Q: The target is the Schlafen AlbA-2 domain-containing protein from Lunatimonas lonarensis, and the starting design is a 93-residue minibinder.

Target: MEPPKKDNEFVKKIISQPEGINLDFKQSISNQLKIAKTIVAFANTIGGTIVVGVTDRRKIAGIDPEEEKYMLGEALSRHCIPSIPHSFETYEIDYWEDEKLEDEKYLLFMNIPESDRKPHFVQDLEGNRTFYRRQGDRSLPMEDPGTP

Starting design: QQQQPSSSSSSKRRNLRRKILKLIKKFMRRFKERLGKLFSNFQEEIAGSGDNDGIIEAVIESYKDKVKRYVAFAIQQFRQRLAQIIQEYLQQQ

Predicted complex (target, then binder):
């Protein structure tokens, strides 16, 4: 169990960037099937990072990083086939917008390298397996992934 | 709060109590929010299942498992965090 990192300048830099082929922001992980689409899409494309704890307006949402890791782990185990290598980093934010926060807040970074085990699929509750890839800031399904 | 000859010990006990109460408050709020989201997702998937009994049964079974696993995770996380707070307090004694 690694301690949280503190790097307010790095966090500010990342949060200011637009979503794209290798970066996606989530406020929290509530739907495991839905997030699996993004995880699989990153693994099938060039990799990427999901940053959990950032609102649509680019504010810090105040998550519990262990709970978000749990949800992402469940998404991986239930819906991502074959398994997808990944790593987690937790950042602690105790100072934001020139004020010390009353309670520190956290961001969770899920880093997903480009997979050497492509193609990966999202398996839904019906058992159907769908190939996803990243295009711009969207994770899009494809009917026929071809022979990678 | 009155200070005693062992004011350091009294301050440590107040800090312990504050940490435990804060843990309980955060746990209860987060637990309620997360269960609410799981049940909302369940409701949406049932509504979206149409008339396929096989899909409906799969959704029910999936959410029984999701709730069971989340509850187990949440209780274990709370127990671990509580134990850590108590251990840190005892090491300061």

How does the design sit?

A: It lays two helices against the target. On the first, R34 pairs with the target's E67 and E68, and K22 with its D103. On the second, Y70 and F73 rest against the target's E67 and Y70, while D65, R69 and R81 form salt bridges to its R78, E74 and D64. The structures, and every call on whether binding rises, falls or holds, are computed rather than measured. Each variant is compared with the template, the best design so far.

Q: What is the verdict on S62W/D65Q/Y70N/F73I?

A: Strongly unfavourable; predicted binding drops sharply, and no reliable bound arrangement emerges. The binder gives up the Y70 and F73 rings that cover the target's E67 and Y70, along with the charge that pairs with target R78. Stripping that aromatic cover may be costly, but no swap can be blamed alone.

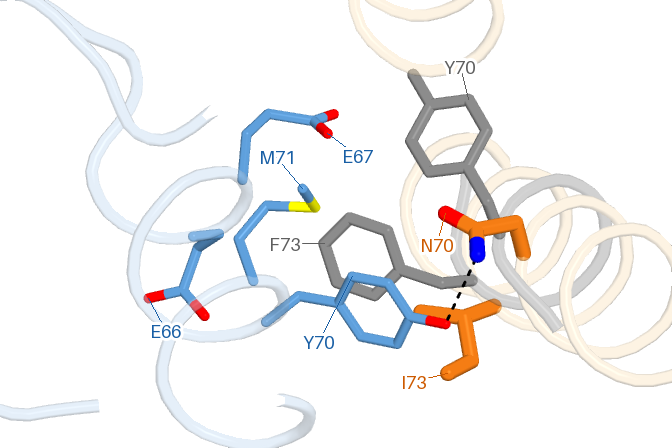
Binder swaps Y70N and F73I beside target E66, E67, Y70 and M71, with old side chains gray, new ones orange and target residues blue. Throughout, dashed lines are the polar contacts of just the one model drawn; the discussion ignores those that don't recur across predictions.

Q: Gain, loss or no change from N41T/R69F?

A: A predicted loss. Binder N41 hydrogen-bonds to the backbone of target S30, whereas threonine just leans on target N31. Phenylalanine at 69 keeps the backbone hydrogen bond to target Y70 but cannot form arginine's salt bridge to target E74. Either missing polar link could matter.

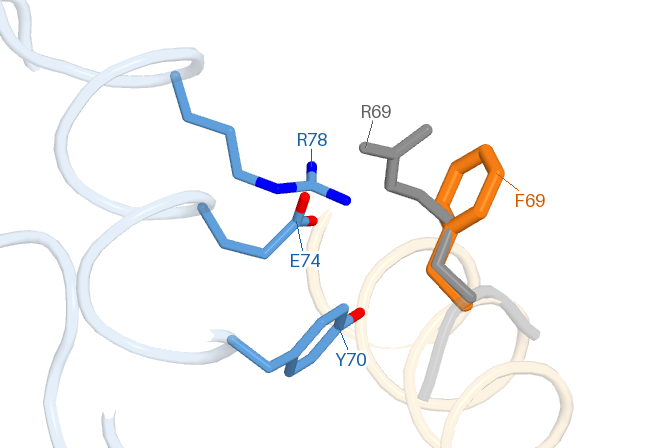
Binder swap R69F with target Y70, E74 and R78.

Q: Does binding get worse or better with R30E/N41D/D65L/R69T?

A: Much worse, the prediction says, and the binder cannot be placed with confidence. The side chains that bridge to target R78 and E74 are gone, and an acid replaces the arginine beside target D64. Repulsion from this acidic surface is plausible, though there is no dependable structure to confirm it.

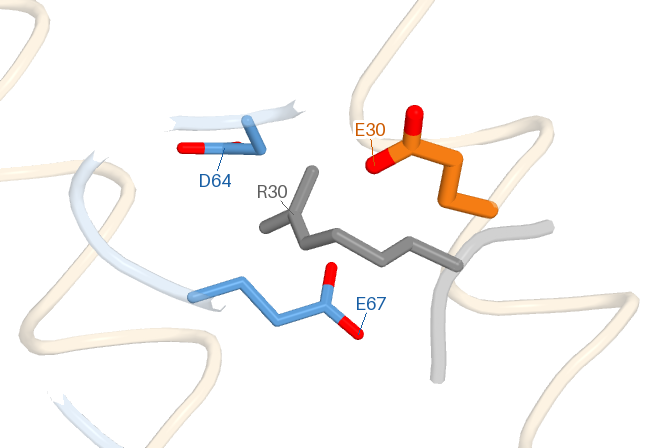
Binder swap R30E with target D64 and E67.

Q: Does I55L/S62Y impair binding?

A: No, it is predicted to improve binding. Leucine at 55 rests against target E126 as isoleucine does. Serine at 62 reaches only target L125, while tyrosine also lies against target H79 and hydrogen-bonds to it. That extra reach is the likelier explanation, and the gain comes despite binder K37 losing its hydrogen bond to target S28. Both swaps enter the template.

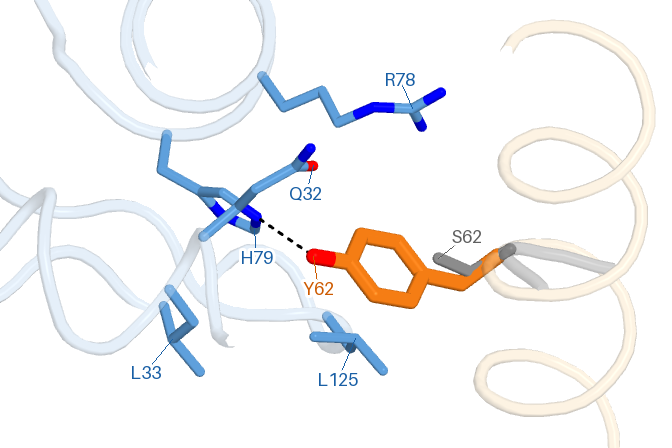
Binder swap S62Y with target Q32, L33, R78, H79 and L125.

Q: Does R18K/L38F/K66S/Q80R make the binder stickier?

A: Yes, stickier in the prediction. Binder F38 reaches target M71, a flexible, greasy partner for a ring, which leucine does not steadily touch. Binder R80 adds a salt bridge to target E66. Binder S66 hydrogen-bonds to target R78, which the like-charged lysine only grazes, and binder Y62 now engages that arginine too. Position 18 stays off the interface. The credit cannot be divided, and all four swaps join the template.

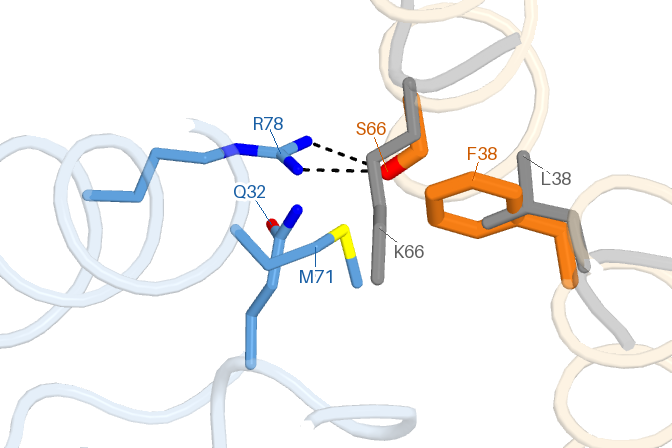
Binder swaps K66S and L38F with target Q32, M71 and R78.

Q: How would you rate E33R/A58K?

A: Neutral; predicted binding is flat. Binder position 33 has no lasting contact with either charge, and lysine at 58 merely brushes target L125 and E126, adding little over alanine. The template stays.

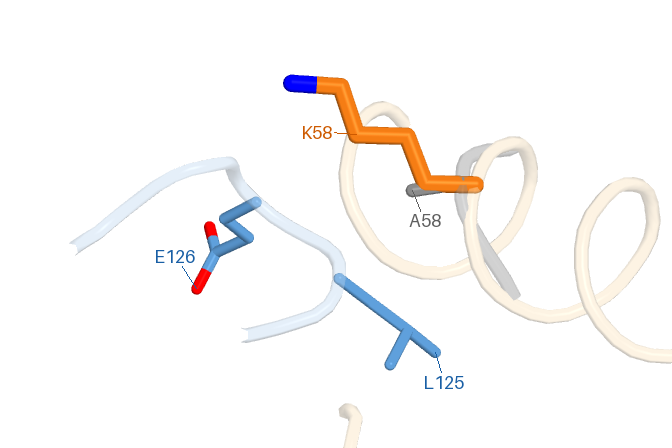
Binder swap A58K with target L125 and E126.

Q: Is R34H/L55K/R69K/Y70V a gain, a loss or neither?

A: A loss, as modelled. Binder R34 bridges to target E67 and E68 and hydrogen-bonds to the backbone of target I29; histidine, shorter and mostly uncharged, only rests against E67. Valine at 70 gives up tyrosine's hydrogen bond to that same glutamate. The new lysines largely preserve the old contacts, so the swaps at 34 and 70 are the likelier causes.

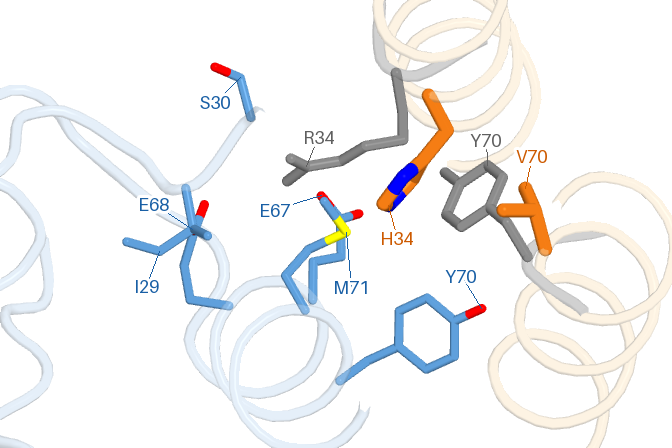
Binder swaps R34H and Y70V with target I29, S30, E67, E68, Y70 and M71.

Q: Better or worse with Y63F/R69H/F73M/R81M?

A: Worse, most likely, going by the prediction. Methionine at 73 covers the same target residues as phenylalanine, and binder position 63 has little contact to lose. However, binder H69 drops the salt bridge to target E74, and M81 drops those to target D64 and E66. Removing positive charge opposite these acids probably explains the decline.

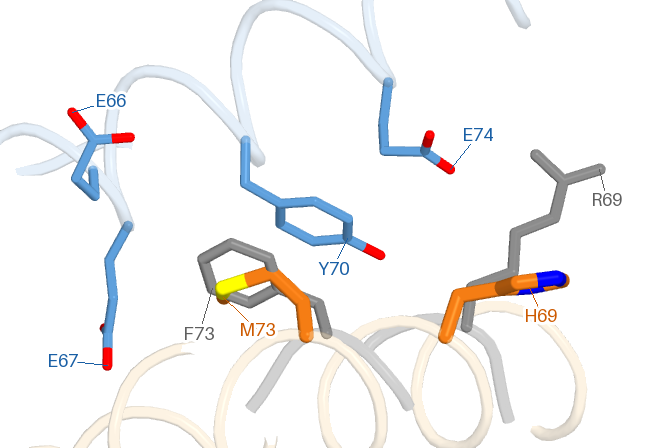
Binder swaps F73M and R69H with target E66, E67, Y70 and E74.

Q: Does R30Y/R34L/F38G/Q77V weaken binding?

A: Yes, predicted binding is badly impaired. Binder L34 and G38 make no steady contact, giving up the salt bridges to target E67 and E68 and their hold on target M71. Binder Y30 and V77 still touch the target, but without the salt bridge to its D64 or the hydrogen bond to its E66. Glycine may also loosen the helix.

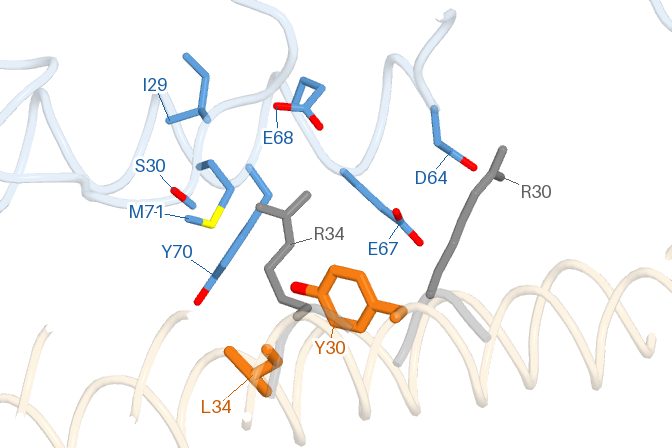
Binder swaps R30Y and R34L with target I29, S30, D64, E67, E68, Y70 and M71.

Q: Is the binder any stickier with K37N/V59I?

A: No, it is expected to be about equally sticky. Binder N37 still meets target S30, and I59 still meets target L125. The links from binder Q77 and R81 to target E66 fade without evident cost. Neither swap is kept.

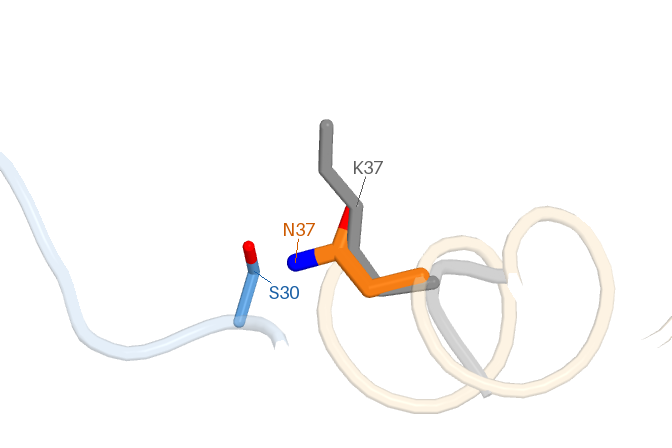
Binder swap K37N with target S30.

Q: What verdict does F38L/Y62V/Y63K/R80L get?

A: Very unfavourable; computed binding falls a long way. Valine at 62 keeps target L125 but cannot span to target R78 and H79 as tyrosine does. Binder L38 lets go of target M71, L80 cannot pair with target E66, and K63 finds no partner. Much of what the earlier improvements added is undone together.

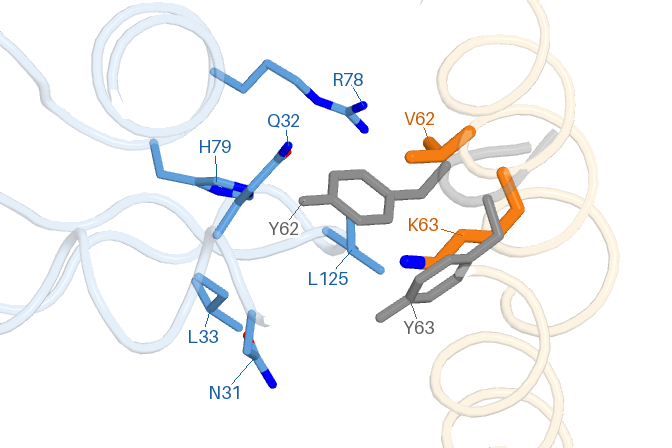
Binder swaps Y62V and Y63K with target N31, Q32, L33, R78, H79 and L125.

Q: Gain, loss or no change from R30N/K37F/G50K/Q77L?

A: No predicted change, so the template stands. Binder N30 hydrogen-bonds to target D64, and binder K26 takes up the salt bridge there, which may compensate for the arginine. Binder F37 keeps contact with target S30, L77 rests against target E66 without glutamine's hydrogen bond, and K50 stays clear of the target.

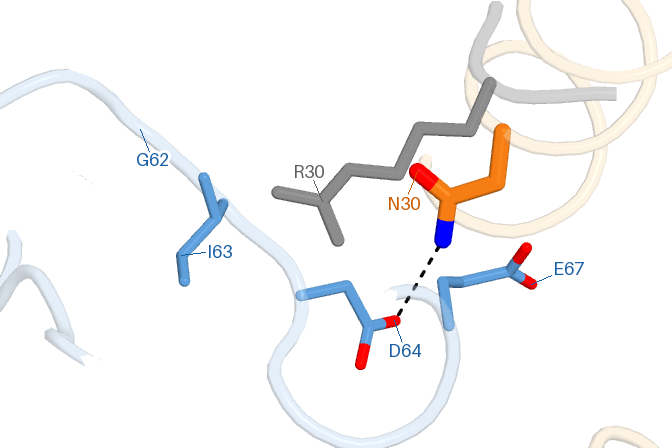
Binder swap R30N with target G62, I63, D64 and E67.

Q: Does K22R/R30N leave binding worse or better?

A: Most likely neither, by the prediction. Arginine at 22 preserves lysine's salt bridge to target D103. Binder K26 again steps in at target D64, suggesting that this acid can take its positive partner from either of neighbouring helical turns. The template is unchanged.

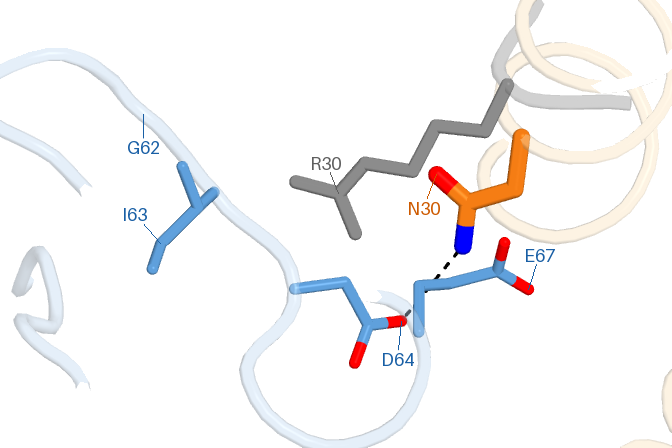
Binder swap R30N beside target G62, I63, D64 and E67.

Q: Does R34F/K37R impair binding?

A: Yes, binding is predicted to suffer. Binder R37 touches target S30 just as lysine does, but F34 makes none of arginine's contacts, and binder F38 loses target M71 as well. Since position 37 accepts quite different side chains in other variants, losing binder R34 is the probable cause. A ring offers target E67 and E68 no opposite charge.

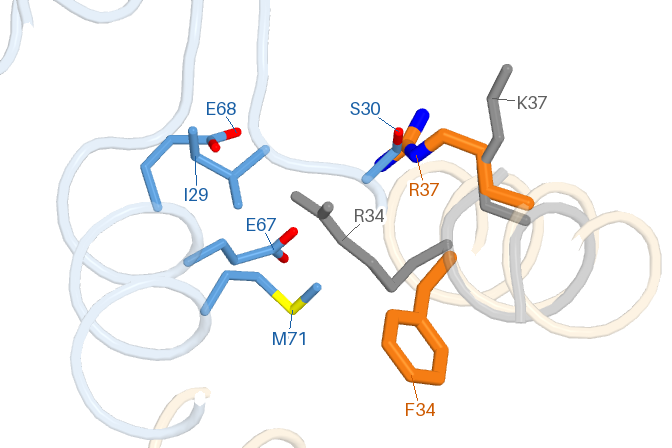
Binder swaps R34F and K37R with target I29, S30, E67, E68 and M71.

Q: Does K22L/L55R/D65N/R69K add any stickiness?

A: No, the modelled stickiness is about the same, and the template stays. Binder L22 and N65 give up salt bridges to target D103 and R78, while R55 gains one to target E126, so the effects may cancel. Binder K69 retains the bridge to target E74, which suggests lysine can stand in for arginine here.

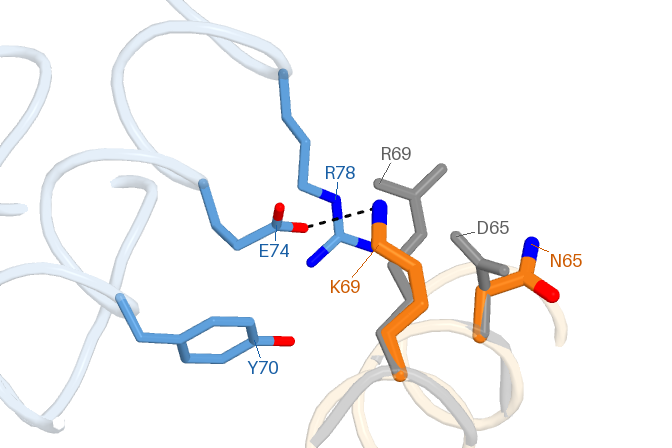
Binder swaps R69K and D65N with target Y70, E74 and R78.

Q: And the verdict on F27T/R30N?

A: Neutral; predicted binding holds level, and neither swap carries forward. Binder position 27 has no steady contact either way, and N30 and K26 once more share target D64. The binder's salt bridges from K22 to target D103 and from R81 to target E66 lapse, hinting that they are secondary.

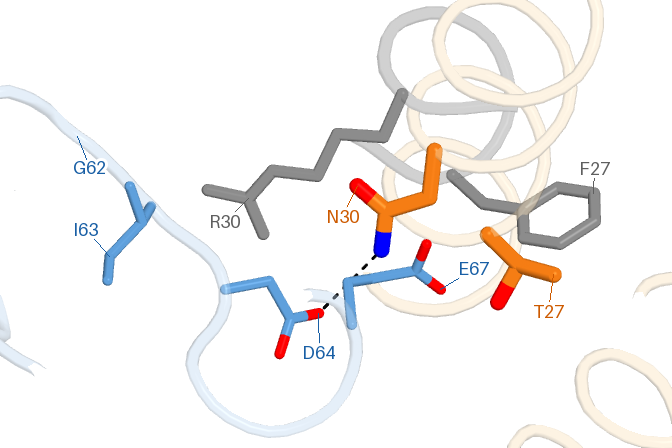
Binder swaps R30N and F27T with target G62, I63, D64 and E67.

Q: Does E45L/Y62L/D65E/R80A bring a gain, a loss or no change?

A: A computed loss. Leucine at 62, like valine, touches target L125 but misses its R78 and H79. Binder E65 hardly reaches target R78 despite keeping aspartate's charge, A80 loses the bridge to target E66, and L45 only skims target L125. Binder Y62 and R80 are again removed together, so their contributions cannot be separated.

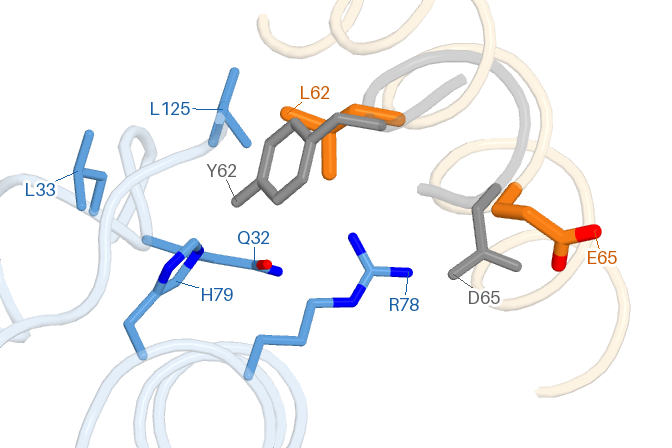
Binder swaps Y62L and D65E with target Q32, L33, R78, H79 and L125.

Q: Is binding worse or better with Q3K/K22R?

A: Neither, as far as the prediction shows. Binder position 3 lies in a loop with no steady target contact. Binder R22 bridges to target E102 as well as D103, yet brings no clear benefit, perhaps because water competes for charges on that target loop. The template stays.

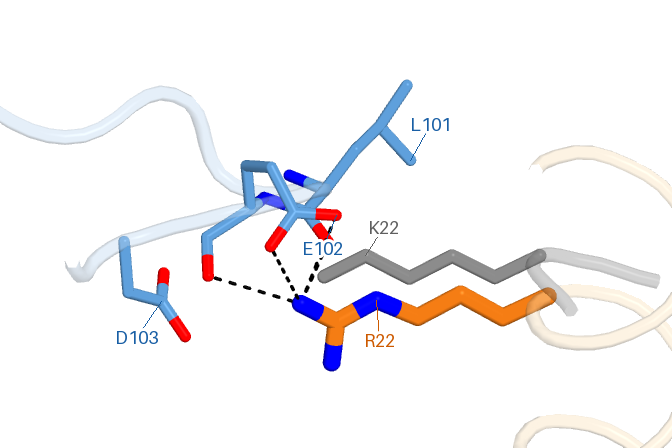
Binder swap K22R with target L101, E102 and D103.

Q: Which design comes out best overall?

A: The template carrying R18K/L38F/I55L/S62Y/K66S/Q80R. It is predicted to bind far better than the start, with a confidently modelled interface.

Final design: QQQQPSSSSSSKRRNLRKKILKLIKKFMRRFKERLGKFFSNFQEEIAGSGDNDGLIEAVIEYYKDSVKRYVAFAIQQFRRRLAQIIQEYLQQQ

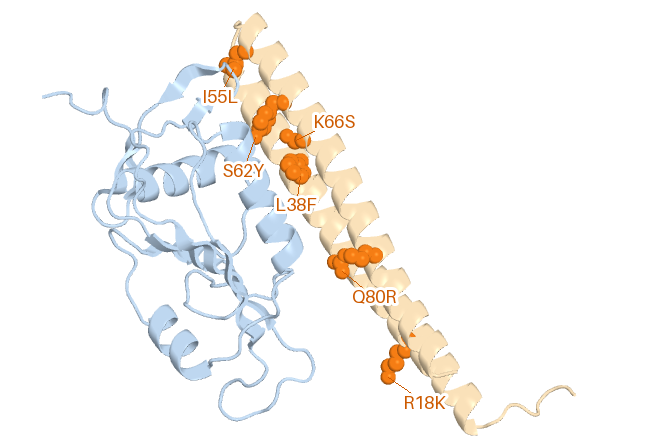
The whole final complex, with the target pale blue, the binder pale orange and the side chains that differ from the start as orange spheres.

Q: What does this target want from a binder?

A: The predictions favour positive side chains facing its acidic patch. The best supported is binder R34, opposite target E67 and E68. They also favour arginine or lysine at binder 69 for target E74, and arginines at 80 and 81 for target E66 and D64.

Around those charges, they favour well-placed rings: binder Y62 spanning target R78, H79 and L125, F38 against target M71, and Y70 and F73 over target E67 and Y70. A small hydrogen-bonding residue at binder 66 appears to suit target R78, and binder N41 suits the backbone of target S30. Binder positions 22 and 37 look tolerant, as does 30 when K26 can cover target D64.

The predictions argue against replacing binder R34 with a ring or a greasy residue, shrinking Y62 or Y70, removing the charge at 69, or putting an acid beside target D64. Because every variant combines swaps, these preferences are inferences from the pattern of results.